Interviewer: The target is a SPOR domain-containing protein from Paracoccaceae.

Target sequence: MTLHVPKAVRLLPLALVLSAGPVAAGPAEEPPEGFAGATYVDSAGCAFQRAEIGGTVVWADRLAADGQPICGLVPLSVRVSASDLLPEIPRHRRGSVPEFPEPGRYVQVGAFTGQSKADALVVDLAAAGIGAWRQDFPRNGGTLRIIYAGPLGEADRAEVLLRQIRAMGYPDAFLWTRD

Starting binder sequence: MLFRIWVRLPSGRIESDSIELPDDATEEEVRSKVIFVGIIMILEAGEENDEAEVFKEELPDERQ

Predicted starting complex, target first:
């Protein structure tokens, strides 16, 4: 099949890149496979036009009427790190046991791999007047998010809180005691 | 306005989801919402390295 792209196949990919105008190599990064836009603005703010050559998608510089590349646009892509844009969450704490800030009794309410479920639990507890904390642990290629309430100073209150939390729909909740 | 948000994770895994924003949303509001949703997608993917690329694709306007 590729035998019938016979125009010096070794040179075809390179020639296409070179014929994209004075900007070498195309966009800073290509959009993901499946991106269907006819145009794309890379992370550098430069515009590109989708072309299909031999069934292959190629991103060519968009040029103004004067032949200059069109840049200075708002990018359609951005590199992000979750730790840069969320409140500081200690996701690199090592160990299998939660690190509690103070001695006392704590209720471990639940453990989640999903942030949305963990955040929803914190909201549910706050709505019931229960202060809650989140602690993150790396586990099996992901993050385990543990929600706990405490410290509780009075012994009987810990048992009451545990029963309340279980009745709220968290039957796996249990007590921790930190010395 | 309709957008598809793409996330490309460090592993090469690609996730996508779509969102709708009011037609009067500013460019800054759109960008902030896209980034926020992208972060949720990154965290739900659960990969150890949370540095990823977030892409915005504007979907066809029904007026066309």
């Amino acid at each position: 099949m590729t035998l019938h792209v016979p125009k010096a196949v070794r040179l075809l990919p390179l020639a296409l890149v070179l014929s994209a105008g004075p900007v070498a190599a195309g966009p800073a990064e290509e959009p993901p496979e499946g991106f269907a836009g006819a145009t794309y603005v890379d992370s550098a703010g430069c515009a590109f036009q989708r072309a299909e050559i031999g069934g292959t998608v190629v991103w060519a510089d968009r040029l103004a009427a004067d032949g200059q590349p069109i840049c200075g646009l708002v990018p359609l892509s951005v590199r992000v790190s979750a730790s840069d844009l969320l409140p500081e969450i200690p996701r690199h704490r090592r160990g299998s046991v939660p690190e509690f800030p103070e001695p006392g009794r704590y209720v471990q309410v639940g453990a989640f791999t999903g942030q949305s479920k963990a955040d929803a639990l914190v909201v549910d507890l706050a709505a019931a007047g229960i202060g809650a904390w989140r602690q993150d642990f790396p586990r099996n290629g992901g993050t385990l998010r543990i929600i706990y309430a405490g410290p509780l100073g009075e012994a009987d209150r810990a048992e009451v809180l545990l029963r309340q939390i279980r009745a709220m729909g968290y039957p796996d909740a249990f007590l921790w005691t930190r010395d | 306005m309709l957008f598809r948000i793409w996330v490309r994770l460090p592993s090469g895994r690609i996730e996508s989801d779509s969102i709708e924003l009011p037609d009067d949303a500013t460019e800054e509001e759109v960008r902030s919402k896209v980034i926020f949703v992208g972060i949720i997608m990154i965290l739900e993917a659960g990969e150890e390295n949370d540095e990823a690329e977030v892409f915005k694709e504007e979907l066809p306007d029904e007026r066309q």

Designer: Every structure and outcome here comes from computer prediction, with nothing measured in a lab.

Interviewer: The first candidate makes two binder substitutions, Ile14→Glu and Val54→Phe. Ile14, on the second strand, rests against the target's Pro32, while Val54, on the third, pairs its backbone with the target's Val78. What happens?

Designer: Predicted binding is much weaker, and no reliable bound arrangement emerges. Glutamate may suit the nonpolar proline poorly, or phenylalanine may crowd the paired strands, but the effects can't be separated. The starting binder remains the working design.

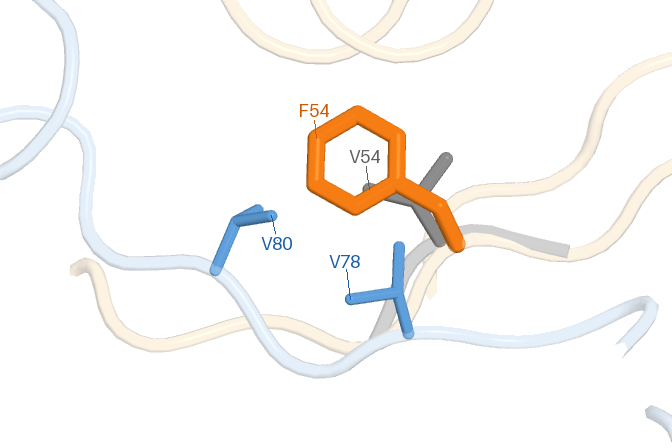
Val54→Phe is overlaid on the earlier pose near the target's Val78 and Val80, with the old side chain gray, the new one orange and target residues blue. In every panel, a dashed line is a polar contact in that particular model; the text follows the consensus of the predictions, so the two can differ.

Interviewer: In the binder's helix, Ile42 only grazes the target's Val80. What does Ile42→Thr do?

Designer: It is predicted to weaken binding. Threonine still grazes Val80, but the binder shifts. Its Phe36 gains packing, while its Glu51 leaves the target's Arg79 and its Phe55 leaves the target's Glu29 and Pro31. The cost may lie in those third-strand losses.

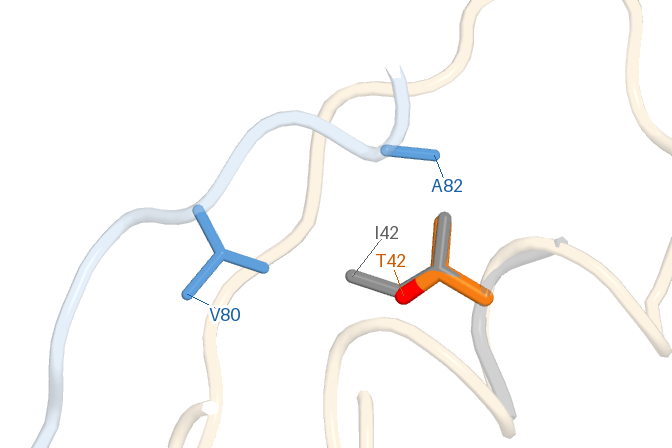
Ile42→Thr is shown near the target's Val80 and Ala82, with the old binder overlaid on the new pose.

Interviewer: Ile39, in the same helix, sits against the target's Ala82, Leu85 and Leu86. How about Ile39→Tyr?

Designer: Predicted binding is weaker, and the placement is too uncertain to read contacts from. A large ring with a polar tip may fit this nonpolar patch badly.

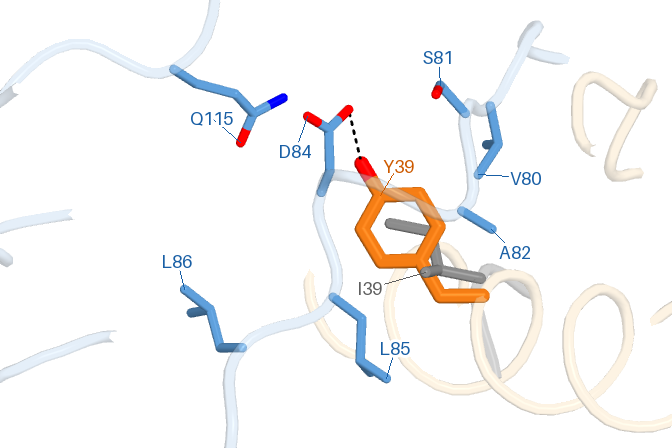
Ile39→Tyr is shown with target residues including Ala82, Leu85 and Leu86.

Interviewer: On the binder's third strand, Glu51 lies against the target's Arg79. What comes of reversing its charge with Glu51→Arg?

Designer: Predicted binding is about the same, so glutamate stays. The binder shifts, and the arginine only skims the target's Arg79, Val80 and Ser81. Charge here seems to matter little in this arrangement.

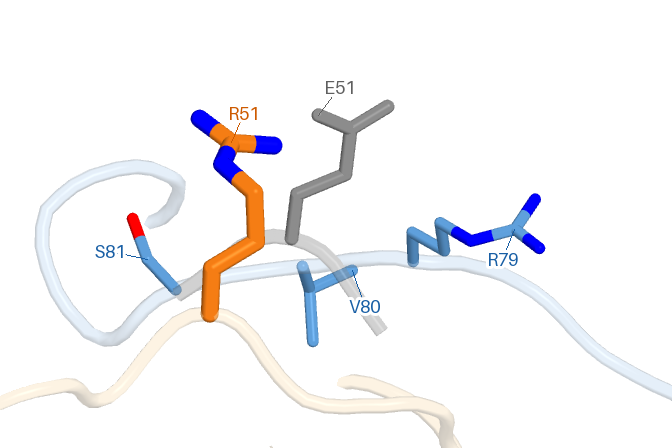
Glu51→Arg appears beside the target's Arg79, Val80 and Ser81.

Interviewer: On that strand, Ala52 pairs its backbone with the target's Val80, and Glu57 touches the target's Phe35 and hydrogen-bonds to its Ala36 backbone. What about Ala52→Gly with Glu57→Gln?

Designer: Together they are predicted to weaken binding, leaving no dependable pose. Glycine could loosen the strand, or glutamine could be a poorer partner for the target's backbone. Neither can be blamed alone.

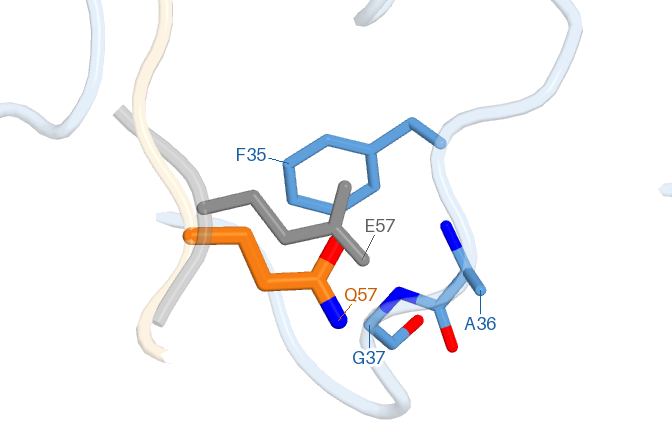
Glu57→Gln is overlaid on the earlier pose beside the target's Phe35, Ala36 and Gly37.

Interviewer: Back at the binder's Ile39, against the target's Ala82, Leu85 and Leu86, how does Ile39→Val fare?

Designer: Predicted binding hardly changes, and isoleucine stays. Valine keeps Ala82 and trades the leucines for the target's Val123. Set beside tyrosine, this suggests the site prefers a compact aliphatic side chain.

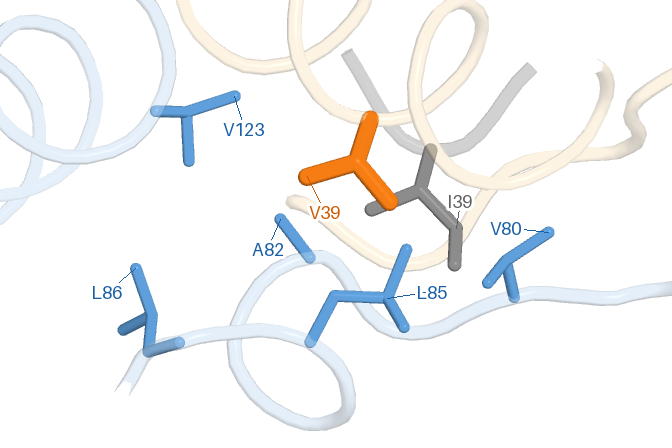
Ile39→Val is shown with target residues including Ala82, Leu85, Leu86 and Val123.

Interviewer: And Ile42→Leu, at the binder position that lightly touches the target's Val80?

Designer: Predicted binding is stronger, and this becomes the working design. Leucine merely brushes the target's Ser81 and Ala82, but the binder resettles. Its Phe36, Ile39 and Glu51 gain contact with the target's Leu85, Val80 and Ser81 respectively, while its Ile35 and Asp50 lose contacts. Any benefit probably comes through that repositioning.

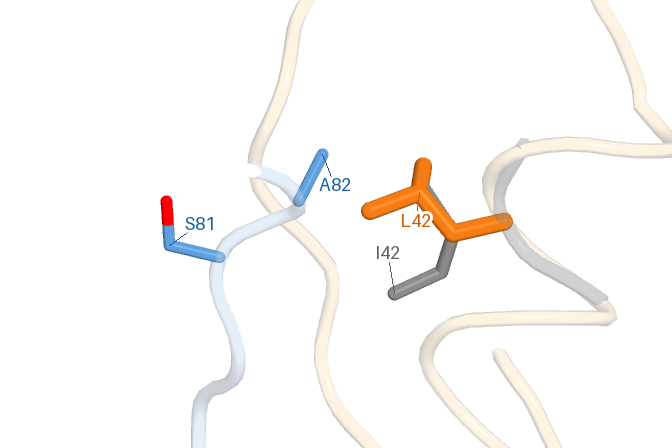
Ile42→Leu is shown near the target's Ser81 and Ala82, with the old binder overlaid on the new pose.

Interviewer: Trp6, on the binder's first strand, covers the target's Pro32, Gly34 and Phe35. What follows from Trp6→Met?

Designer: That candidate is predicted to bind more weakly. Methionine reaches Pro32 and Phe35 but misses Gly34. The binder also shifts, losing the backbone bond between its Lys56 and the target's Leu76. A broad, flat ring probably covers this loop better than a flexible chain.

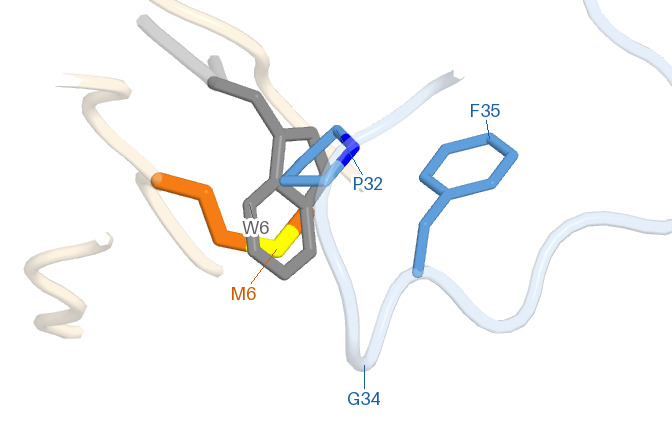
Trp6→Met appears against the target's Pro32, Gly34 and Phe35.

Interviewer: The binder's Phe55, on the third strand, nestles among the target's Glu29, Pro31, Pro32, Tyr40 and Ser77. What about Phe55→Asn?

Designer: Predicted binding is far weaker, with no trustworthy placement. Small, polar asparagine presumably cannot replace a ring's packing against prolines and a tyrosine.

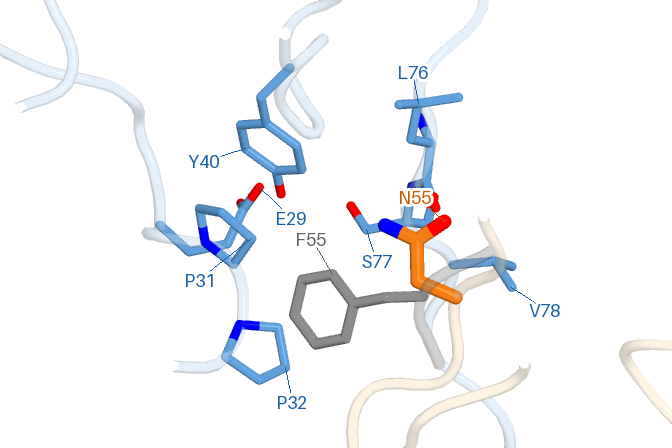
Phe55→Asn is overlaid on the earlier pose among target residues including Pro31, Pro32 and Tyr40.

Interviewer: Next door, the binder's Val54 pairs with the target's Val78 backbone and touches its Val80. What does Val54→Ile do?

Designer: It is predicted to weaken binding, although both contacts survive. Elsewhere, the binder's Ile35 gains packing with Val78, and its Glu57 loses packing with the target's Ala36. These contacts don't clearly explain the result.

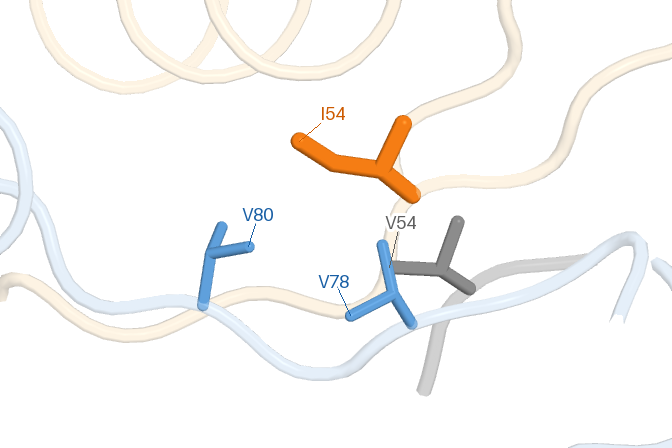
Val54→Ile is shown beside the target's Val78 and Val80.

Interviewer: Leu43, in the binder's helix, now makes only glancing contact with the target's Ala82 and Leu85. How does Leu43→Ala turn out?

Designer: Predicted binding is much weaker. Alanine has no lasting target contact, and the binder moves, parting its Phe36 from Leu85 and its Lys56 from the target's Leu76. Leucine's bulk may help position the helix despite its sparse contacts.

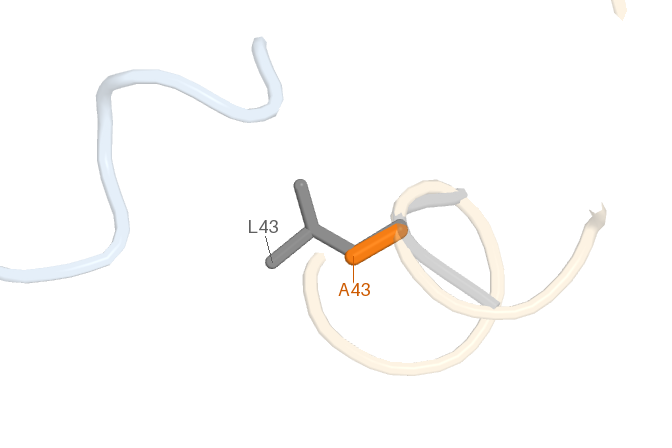
Leu43→Ala is shown with the old binder overlaid on the new pose and no target residue near enough to draw.

Interviewer: In the working design, Glu51 forms a salt bridge with the target's Arg79 and touches its Ser81. What about Glu51→Phe?

Designer: The prediction is weaker binding. The ring touches both residues but cannot form the salt bridge, and a shift costs the binder's Asp50 its backbone bond to the target's Ala82. Since arginine was tolerated here in the starting binder, lost charge may not be the whole explanation.

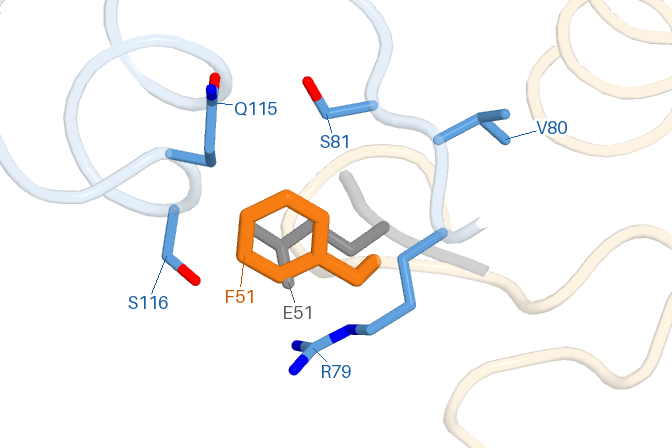
Glu51→Phe is shown near target residues including Arg79 and Ser81, with the old binder overlaid on the new pose.

Interviewer: The binder's Glu57 lies against the target's Phe35 and Ala36, hydrogen-bonding to the latter's backbone. What happens with Glu57→Tyr?

Designer: Predicted binding is weaker. Tyrosine touches both and the target's Gly37 too, but the hydrogen bond disappears, as does the pairing of the binder's Lys56 with the target's Leu76. Extra packing apparently doesn't repay those bonds.

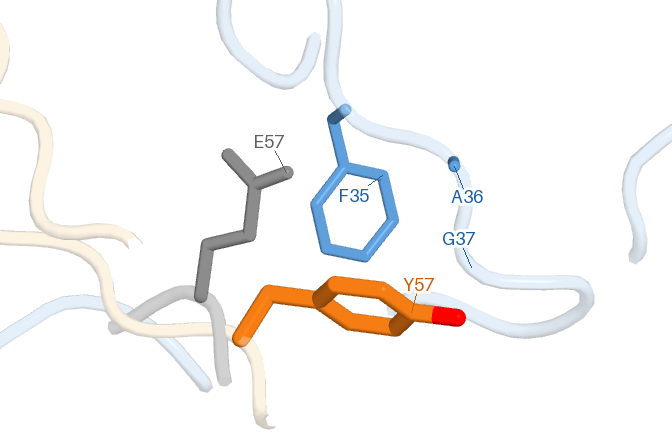
Glu57→Tyr appears beside the target's Phe35, Ala36 and Gly37.

Interviewer: Asp17, on the binder's second strand, has no consistent contact with the target. What does Asp17→Ser do?

Designer: It is predicted to strengthen binding greatly, and it joins the working design. The pose shifts, and serine hydrogen-bonds to the target's Trp176. The binder's Ser18 pairs its backbone with the target's Thr177, and the binder's Arg4 and Ser16 both engage the target's Asp179. Removing a negative charge may let this strand approach the target's acidic end.

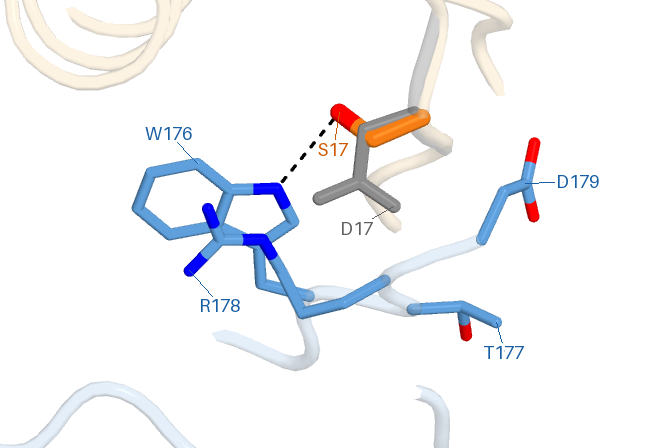
Asp17→Ser is shown by the target's Trp176, Thr177, Arg178 and Asp179, with the old binder overlaid on the new pose.

Interviewer: Arg4, on the binder's first strand, now makes a salt bridge with that Asp179. How about Arg4→Gln?

Designer: Binding is predicted to be weaker. Glutamine finds no stable target partner, which suggests the charge pair contributes.

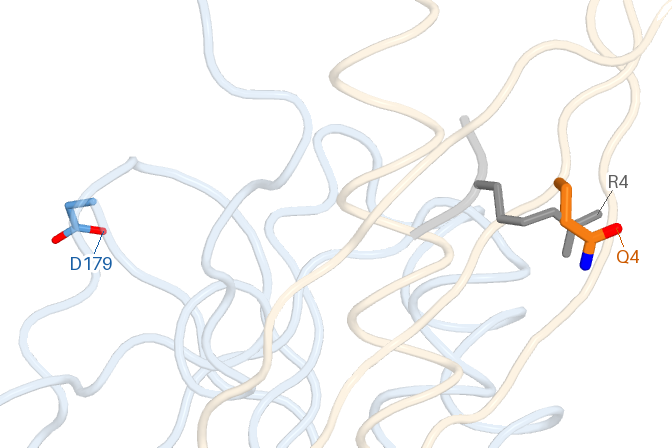
Arg4→Gln is shown near the target's Asp179.

Interviewer: The binder's Phe55 currently touches the target's Pro32, Tyr40 and Ser77, while its Lys56 just brushes the target's Phe35 and Leu76. What comes of Phe55→Tyr with Lys56→Arg?

Designer: Predicted binding is stronger, and both are carried forward. Tyrosine keeps the ring's contacts, adds the target's Glu29 and Pro31, and hydrogen-bonds to the target's Glu30 backbone. Arginine lies against Leu76 and restores backbone pairing with it. Both plausibly secure the third strand, but neither can take the credit alone.

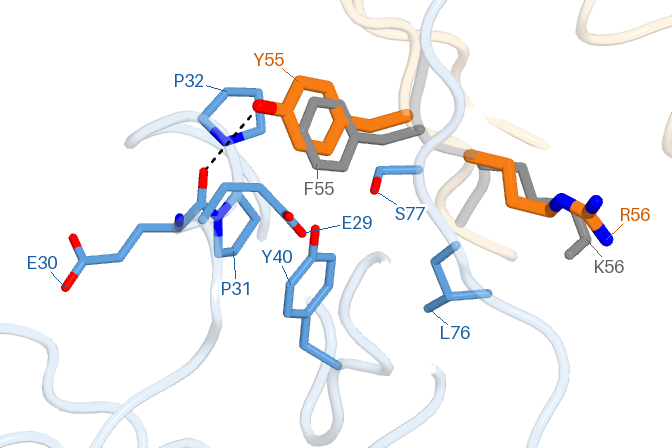
Phe55→Tyr and Lys56→Arg appear among target residues including Glu30, Pro32, Tyr40 and Leu76.

Interviewer: In a binder loop, Glu48 forms a salt bridge with the target's Arg91, and its backbone hydrogen-bonds to the target's Arg94. What about Glu48→Gln?

Designer: Predicted binding is essentially unchanged, so glutamate stays. Glutamine loses both interactions and only grazes Arg91. Those bonds may add little, perhaps because water competes for them.

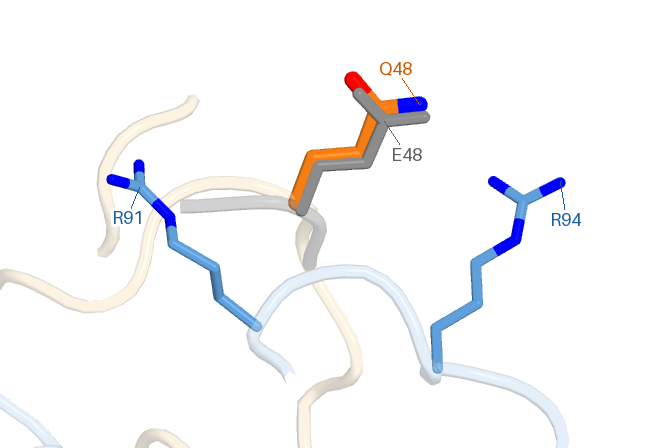
Glu48→Gln is shown with the target's Arg91 and Arg94.

Interviewer: The binder's Leu42 now lightly touches the target's Val80 and Ala82. How does Leu42→Asn fare?

Designer: Predicted binding holds about level, and leucine is kept. Asparagine makes no persistent target contact. Polarity alone therefore can't explain the threonine result, and this position may matter less once the second strand is engaged.

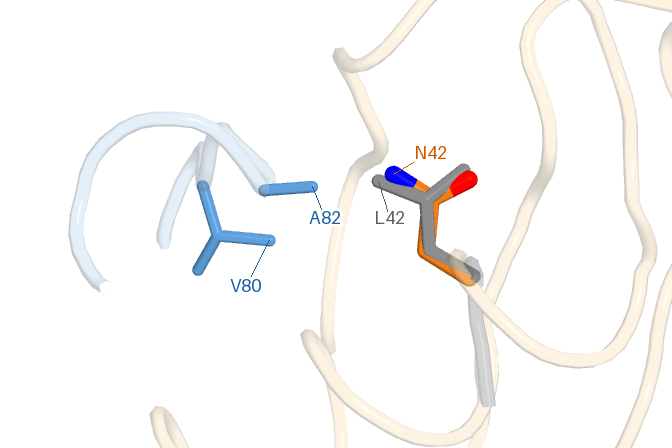
Leu42→Asn appears near the target's Val80 and Ala82.

Interviewer: Which design comes out best overall?

Designer: The one carrying Asp17→Ser, Ile42→Leu, Phe55→Tyr and Lys56→Arg. Its predicted binding is far stronger than the starting binder's, and its interface is modelled with confidence.

Final binder sequence: MLFRIWVRLPSGRIESSSIELPDDATEEEVRSKVIFVGIIMLLEAGEENDEAEVYREELPDERQ

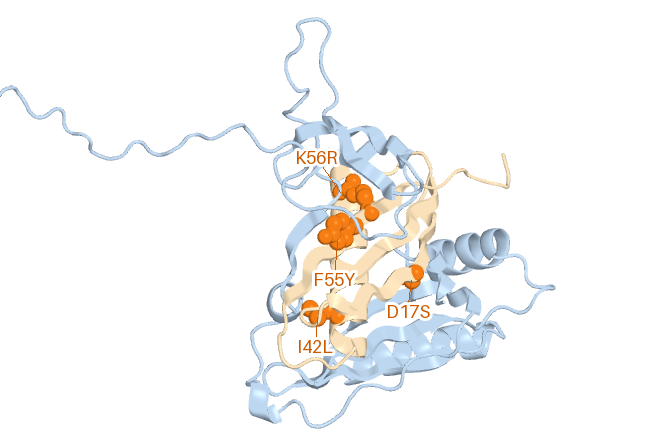
The whole final complex shows the target in pale blue and the binder in pale orange, with side chains that differ from the start as orange spheres.

Interviewer: So what does this target want from a binder?

Designer: The predictions favor a strand that pairs its backbone with the target's Leu76, Val78 and Val80. Along that binder strand, they favor valine at 54, glutamate at 57 and an aromatic ring at 55, best as tyrosine alongside arginine at 56. That ring and the binder's Trp6 cover the target's loop around Pro32.

They also favor a second attachment along the target's Leu175 to Asp179, with a small, neutral serine at binder position 17 and a positive arginine at 4. The binder's helix does best with a compact aliphatic residue at 39 and leucine's bulk at 43. Its Phe36, Val37 and Ile40 meet a nonpolar surface that includes the target's Phe174 and Trp176, though no candidate tests them.

The predictions disfavor shrinking binder positions 6, 43 or 55, putting aromatic rings at 39, 51 or 57, enlarging 54, and keeping aspartate at 17. They are more forgiving about the charge at 48 and, in the final design, the side chain at 42.